User: Here is the target, monooxygenase ycnE from Legionella: MITVFATLTAKAGRESEVKEALLALVKPTRQESGCIEYHFYQGQDNPCEFVCFEKWESRAHLDQHRQANHLRACLAKIEIWLGKPVTMIISDKISA

And the starting nanobody: EVQLVESGGGVVQPGGSLRLSCAASGFTLSEVSMYWYRQAAGIERELIASINMEGEIAYVDSVKGRFTISRDNSENTMYLQMNSLRAEDTGLYYCAKDRPRTPDSNYLFSWENKVWGQGTLVTVSS

This is the structural model for those sequences.
Amino acid sequence: MITVFATLTAKAGRESEVKEALLALVKPTRQESGCIEYHFYQGQDNPCEFVCFEKWESRAHLDQHRQANHLRACLAKIEIWLGKPVTMIISDKISA
Amino acid sequence: EVQLVESGGGVVQPGGSLRLSCAASGFTLSEVSMYWYRQAAGIERELIASINMEGEIAYVDSVKGRFTISRDNSENTMYLQMNSLRAEDTGLYYCAKDRPRTPDSNYLFSWENKVWGQGTLVTVSS
């Protein structure tokens, strides 16, 4: 089981476009094999900040997700509206 | 071996038009995201237009309404129609393709690695 936190930062004034595009990923991603959880969050203090919380059955399922057309198309579409590179932490849960 | 070859650059007066081409080989252009960048002297490359594999298009505000990205899948070629050119459009124009499909162990920056052409020079001068 793999836990992922991905952070995206929209340029000022582009948060609505980024939000809309990210929300469109939810349904197709949850239909992928091995997707356990897939949730987006928007920062309350900085609405340009977005976090994706993800859980996958295995590293192999995560790697297949990274090659999925819906993800690649979304990232290509929004790249012009991002102010920073996308960051990601692949992690293990350390608390019960 | 993936190759991207830009052409169509030249010298044009302000208000003029140019059509850039990006001929692709070694991959099917419609299966990946494609990009146009430009680089003015002394400045980092700037993403100016993109088209994803679903045909969705985005532009930076400075070119929106003046530039049109398109592709011809039968010729495996992407285009950039540039109208109403301004002096600030002067620069080296690059096409780029989406990052490789194979997994990359460096998640942090894997989607930022693109394959580039050599560029075609556009000069807008009065």

How does it sit?

Reply: It lies along a helical stretch of the target, with CDR2 against target R72, A73 and K77. Nanobody Y35 meets target A76, nanobody L47 and V60 cover target I80, and nanobody Y37 and K114 make polar contacts with target E79. Numbering is sequential along each chain, with no antibody scheme, and swaps are always in the nanobody. All structures and outcomes here are computed predictions, and none has been measured.

User: What does E54->L do?

Reply: The mutant is superior by the score and becomes the reference, the design that further swaps build on and are compared with. This CDR2 position rests against target A73 before and after. Leucine plausibly suits alanine's methyl group better than a charged side chain does.

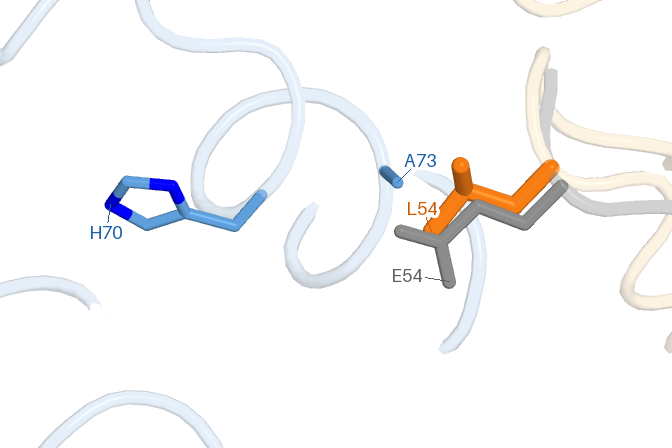
E54->L, with the old side chain in gray, the new one in orange, and target H70 and A73 in blue. The close-ups each come from a single predicted structure, whose polar contacts are dashed; a bond that most other predictions lack is treated as absent in the text.

User: And F109->T?

Reply: It comes out ahead in the prediction and is kept. In CDR3, phenylalanine lies against target L71, R72 and L75. Threonine meets target L75, E79 and V86 and hydrogen-bonds to the V86 backbone. Nanobody L108 also reaches target V86, and the nanobody P103 backbone bonds to target R66, so the smaller residue may let the loop settle differently.

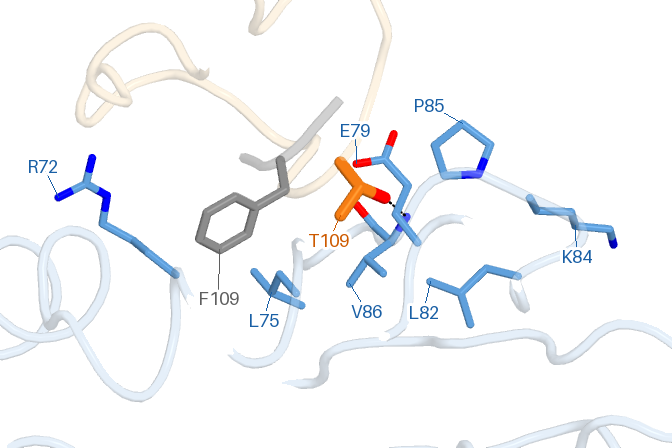
F109->T among target R72, L75, E79 and V86.

User: What about E56->R, P103->A and D104->P together?

Reply: This mutant is far inferior by the score and is dropped. It cannot be placed reliably, so its contacts are unknown. In the reference, nanobody E56 forms a salt bridge with target K77, P103 engages target R59, D63 and R66, and D104 only skims the surface. Charge repulsion or a loop reshaped by moving the proline could be responsible.

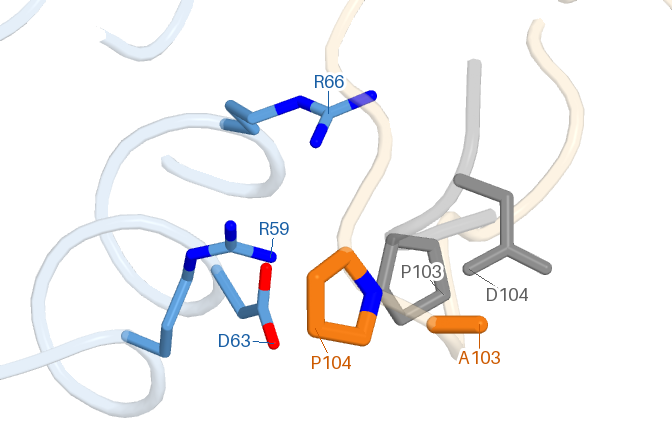
P103->A and D104->P near target R59, D63 and R66.

User: How do Y35->W and S105->I fare?

Reply: They come out level in the prediction, so the reference stays. In CDR1, tryptophan keeps the contact with target A76 and adds a hydrogen bond to target E79. The backbone at nanobody 105 gains a bond to target R66 as nanobody P103 loses one, and nanobody D98 pairs with target R72. The rearrangement brings no net benefit.

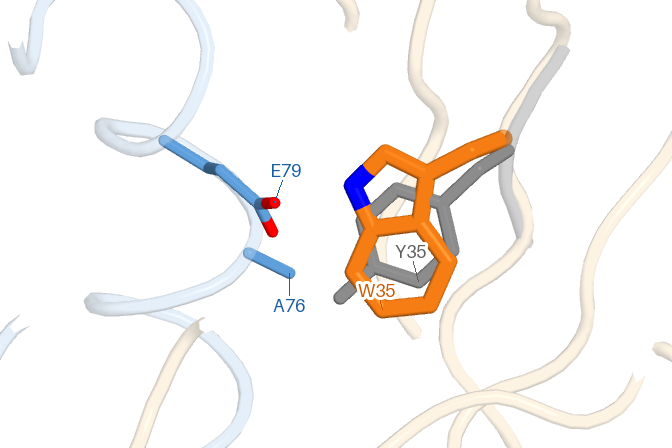
Y35->W beside target A76 and E79.

User: And S105->E alone?

Reply: The score is about unchanged, and the swap is left out. Serine grazes target R66 and M88, while glutamate bonds to R66 through its backbone. The new charge finds no steady salt bridge, which may be why it adds nothing.

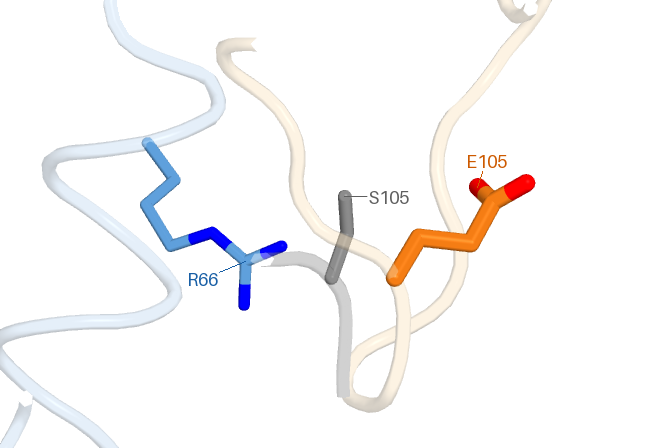
S105->E near target R66.

User: What happens with S50->V and T102->Y?

Reply: The mutant ties in the prediction and is not kept. In CDR2, valine trades serine's hydrogen bond to the target A76 backbone for nonpolar contact with that residue, perhaps an even exchange. Nanobody position 102 stays peripheral, brushing target Q67 instead of R66.

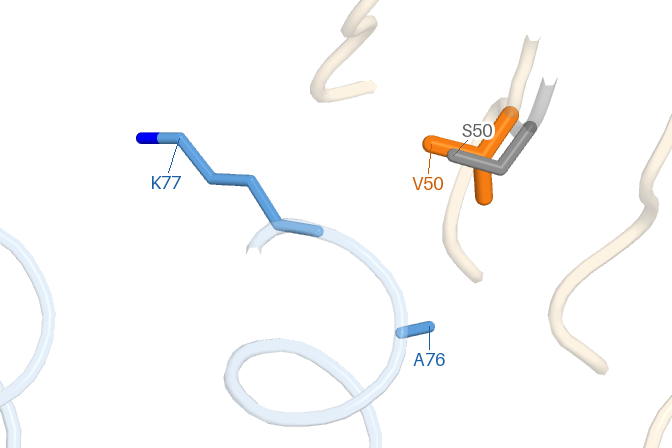
S50->V beside target A76 and K77.

User: What about Y35->K with S50->K?

Reply: The pair comes out far behind in the prediction and is discarded. Both original residues contact target A76, and the mutant has no dependable placement. Crowding long, positive side chains against an alanine, close to target K77, is probably costly, though neither swap is isolated.

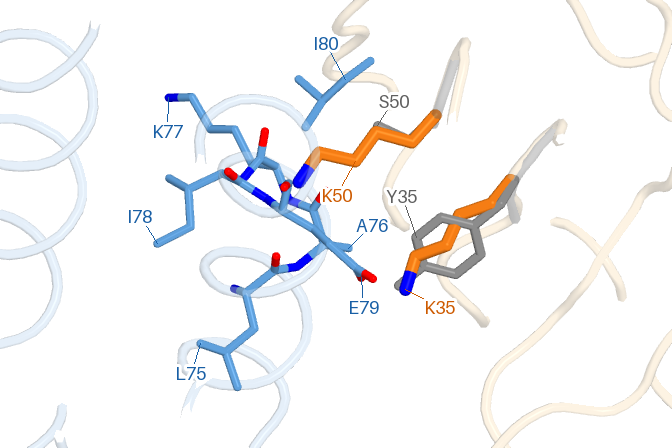
Y35->K and S50->K laid onto the reference pose, near target A76, K77 and E79.

User: And A58->V with R101->L?

Reply: This mutant is superior by the score and becomes the reference. Alanine hardly reaches target K77 and I80, whereas valine nestles against both and W81. In CDR3, arginine only brushes target R66 and Q67, while leucine lies against target R66 and R72 and bonds to Q67 through its backbone. The nanobody S105 backbone also bonds to target R66. Filling a hydrophobic gap and removing a positive charge among arginines may both help.

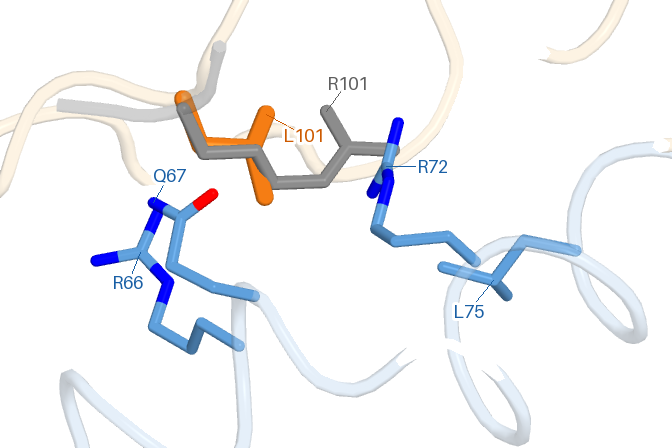
R101->L among target R66, Q67, R72 and L75.

User: What does S105->D do?

Reply: It is level by the score, so serine stays. Either residue bonds to target R66 through the backbone, which needs no particular side chain. Nanobody P103 loses its bond to that arginine without evident cost.

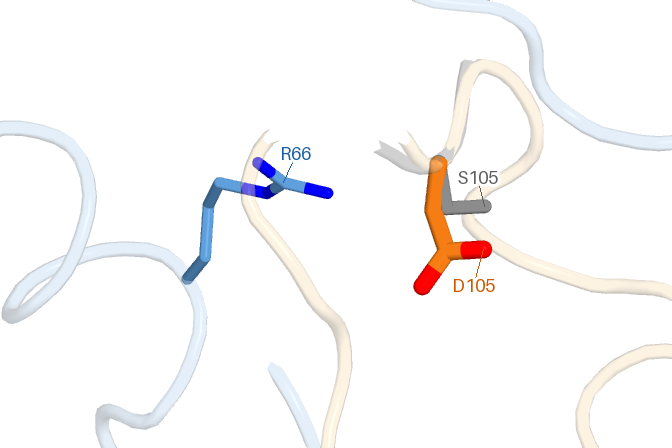
S105->D near target R66.

User: How about Y35->R, T102->S and T109->V?

Reply: They come out even in the prediction and are not adopted. Arginine leaves target A76 for a salt bridge with target E79, while nanobody Y37 loses its bond there. Backbone bonds from nanobody 101 and 102 to target Q67 and R66 disappear, but nanobody Y107 gains one to R66. Valine keeps threonine's neighbors and bonds backbone to backbone with target V86. Gains and losses seem to cancel.

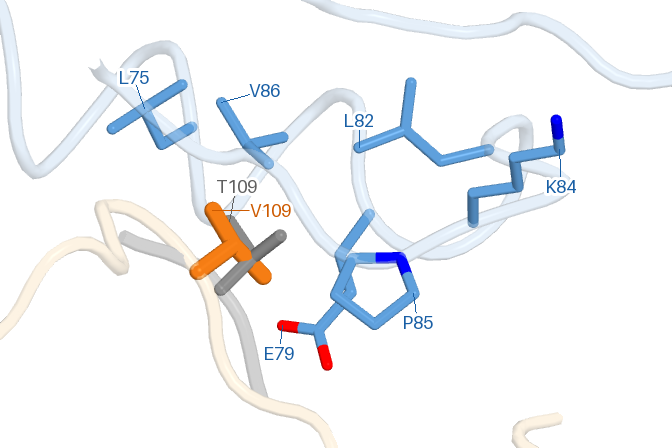
T109->V among target L75, E79 and V86.

User: And M53->L, S105->D and Y107->T?

Reply: The mutant comes out ahead in the prediction, and all three swaps carry forward. In CDR2, leucine adds target N69 to methionine's contacts with R72 and A73. Threonine loosens tyrosine's contact with target P85 and T87, while nanobody L108 gains target M88 and T109 gains target L82. Aspartate retains the backbone bond to target R66 and is neutral alone, so the other swaps are likelier contributors.

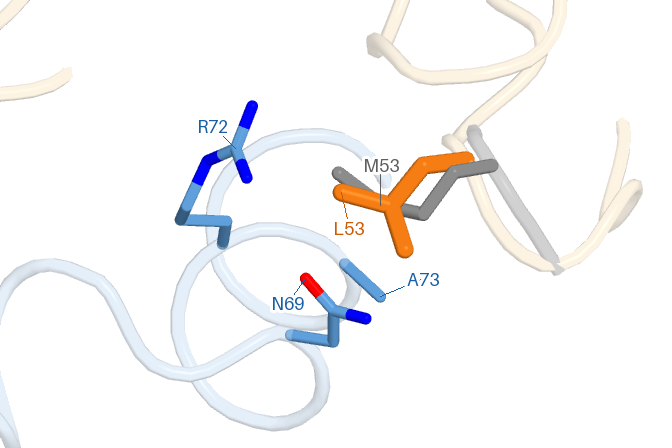
M53->L beside target N69, R72 and A73.

User: What about the reversal L54->E?

Reply: It is about equal by the score, and leucine stays. Both residues rest on target A73. Leucine's earlier advantage apparently depends on the surrounding sequence, in a way these contacts don't explain.

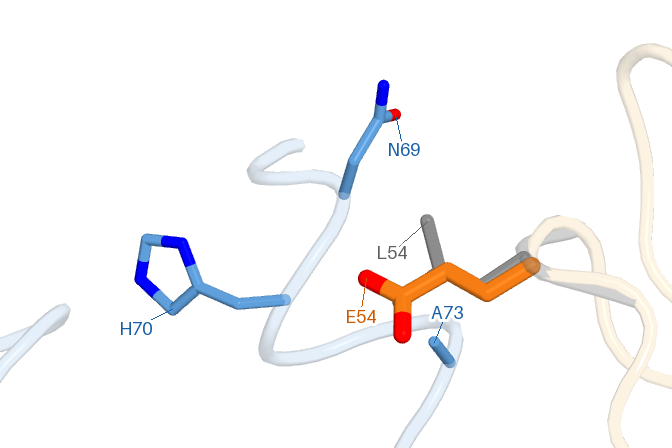
L54->E near target N69, H70 and A73.

User: How do E56->W, D105->Q and L108->I fare?

Reply: They are far inferior by the score and are rejected. Tryptophan still touches target K77 but cannot form the salt bridge. Nanobody positions 105 and 108 keep their contacts, yet neighboring T109 slips from target L75, E79 and L82 toward P85. The lost charge pair, the shifted loop or both could account for it.

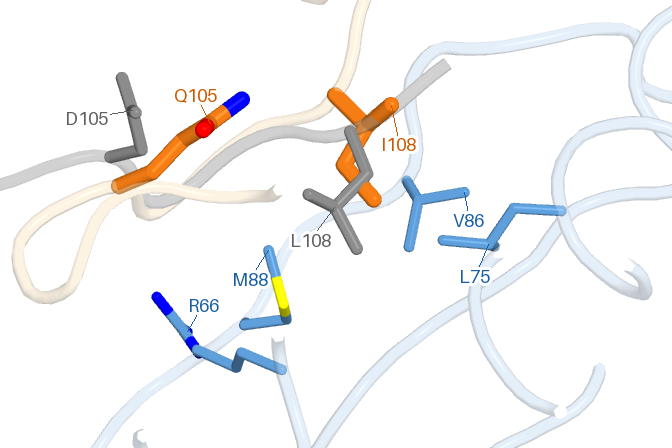
L108->I and D105->Q with target R66, L75, V86 and M88.

User: And Y35->V, L101->F and T109->S?

Reply: This mutant falls far behind in the prediction, leaving the reference in place. Valine loses tyrosine's contact with target A76. Serine gives up threonine's snug fit against target L75, E79, L82 and V86, along with its hydrogen bond. Phenylalanine stays on target R66 and adds a backbone bond to Q67, so the shortened side chains are the likelier causes.

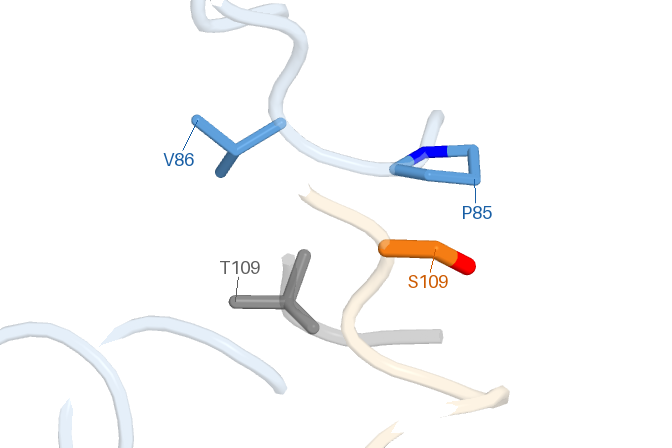
T109->S near target P85 and V86, with the reference nanobody laid onto the mutant's pose.

User: What does N106->T do?

Reply: It ties by the score and is not carried forward. Both residues bond backbone to backbone with target M88, an interaction that seems indifferent to this change of side chain.

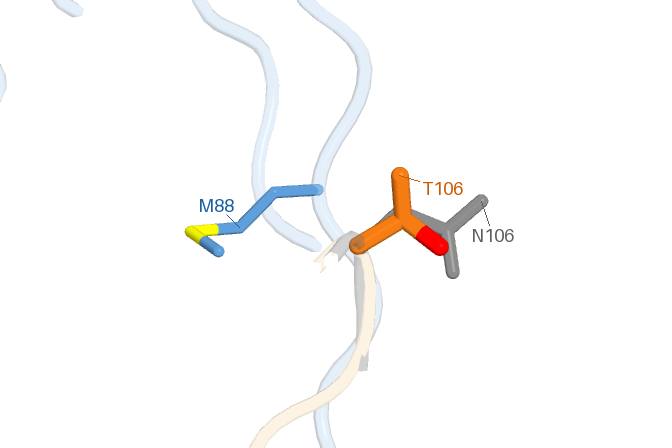
N106->T beside target M88.

User: What about S33->R with S110->I?

Reply: The mutant is far inferior by the score and is set aside. No trustworthy arrangement of the complex emerges. In the reference, nanobody S33 sits just off target R72, A73 and A76, and S110 touches target P85. Arginine may crowd the helix and repel target R72, while isoleucine may be too bulky for the loop.

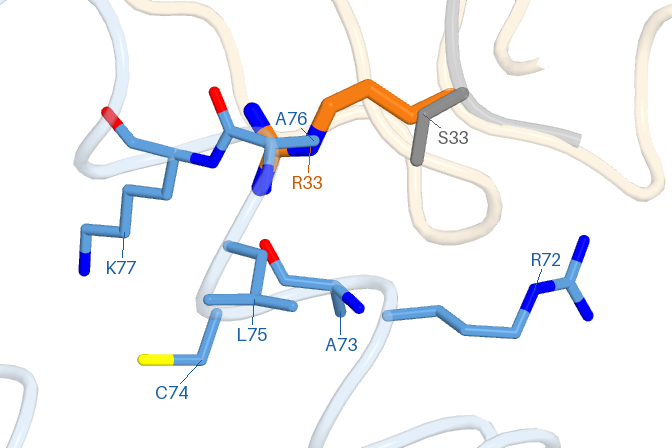
S33->R laid onto the reference pose, near target R72, A73 and A76.

User: And S33->N, S110->G and W111->I?

Reply: These come out ahead in the prediction and form the new reference. Asparagine reaches from CDR1 to hydrogen-bond with the target R72 backbone and touch A76. Glycine exchanges contact with target P85 for a backbone bond to target E79. Nanobody 111 has no stable contact either way. Nanobody P103 and T107 gain target D63 and P85, respectively, while T109 loses target L82. The new hydrogen bonds plausibly help, but no swap can be credited alone.

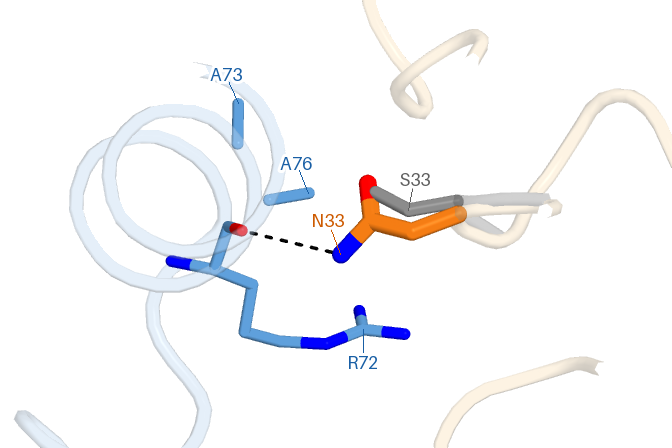
S33->N beside target R72, A73 and A76.

User: How about V32->A, Y35->L and G110->N?

Reply: That mutant is inferior by the score and is not kept. Nanobody 32 remains at the fringe of target R72. Leucine loses the contact with target A76, and asparagine leans on target P85 in place of glycine's bond to E79. Either loss could matter.

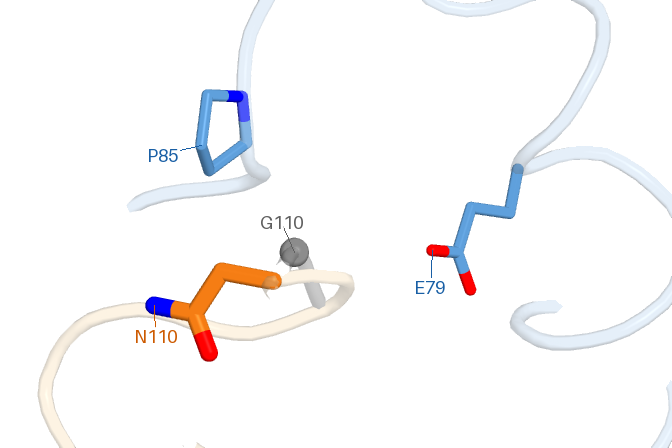
G110->N near target E79 and P85.

User: And N52->F, T102->Y and T109->V?

Reply: They come out far behind in the prediction, so the reference holds. Phenylalanine loses asparagine's bond to the target A73 backbone and moves onto target A76 and K77. Nanobody N33 and Y35 both lose target A76, and N33 its bond to target R72. The other swaps largely preserve their contacts and appear in earlier level mutants, which suggests crowding by phenylalanine without proving it.

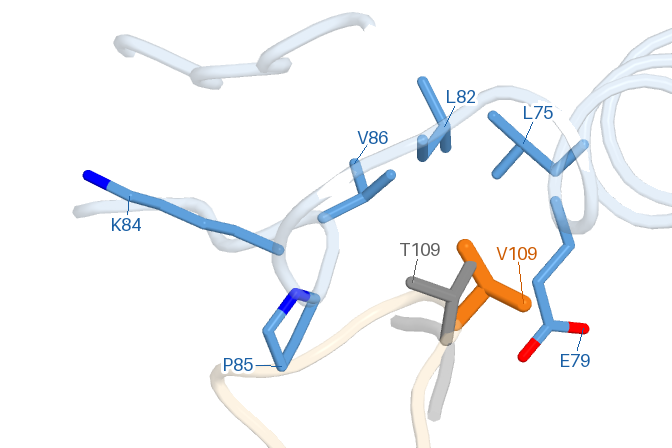
T109->V with target L75, E79, P85 and V86.

User: Which design is best overall?

Reply: The one carrying S33->N, M53->L, E54->L, A58->V, R101->L, S105->D, Y107->T, F109->T, S110->G and W111->I. It is far superior to the start by the score, and its interface is predicted with confidence.

Its sequence is: EVQLVESGGGVVQPGGSLRLSCAASGFTLSEVNMYWYRQAAGIERELIASINLLGEIVYVDSVKGRFTISRDNSENTMYLQMNSLRAEDTGLYYCAKDRPLTPDDNTLTGIENKVWGQGTLVTVSS

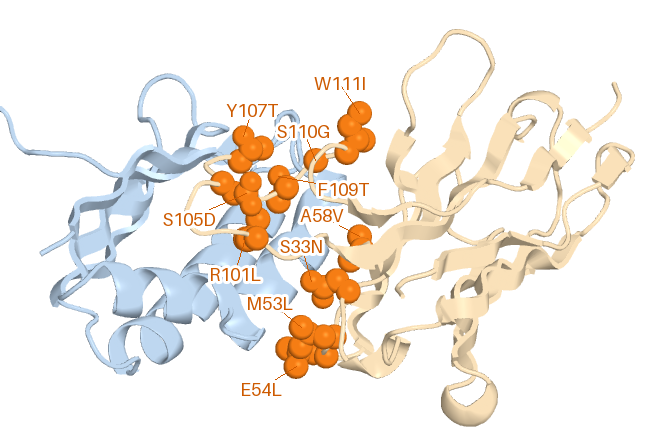
The whole final complex, with the target in pale blue, the nanobody in pale orange and the side chains that differ from the start as orange spheres.

User: What does this target want from a binder?

Reply: The predictions favor a close fit along the target helix. That means asparagines at nanobody 33 and 52 bonding to its backbone, and moderate hydrophobic residues at 53 and 58, with leucine at 54 helping only in some settings. Nanobody Y35 covers target A76, and mutants with tryptophan or arginine there hold level while reaching target E79. Nanobody L47 and V60 cover target I80. Around this patch, nanobody E56 and D61 pair with target K77 and R14, and nanobody Y37 and K114 engage target E79.

In CDR3, they favor backbone bonds to target R66, E79, V86 and M88, supported by leucine at nanobody 108, a small branched residue at 109 and glycine at 110. Nanobody 105 and 106 tolerate change.

The predictions argue against lysines together at nanobody 35 and 50, shorter aliphatic residues at 35, bulk at 33 or 52, losing the acid at 56, moving the proline at 103, and serine at 109. Those warnings come from combined swaps, so each remains an inference.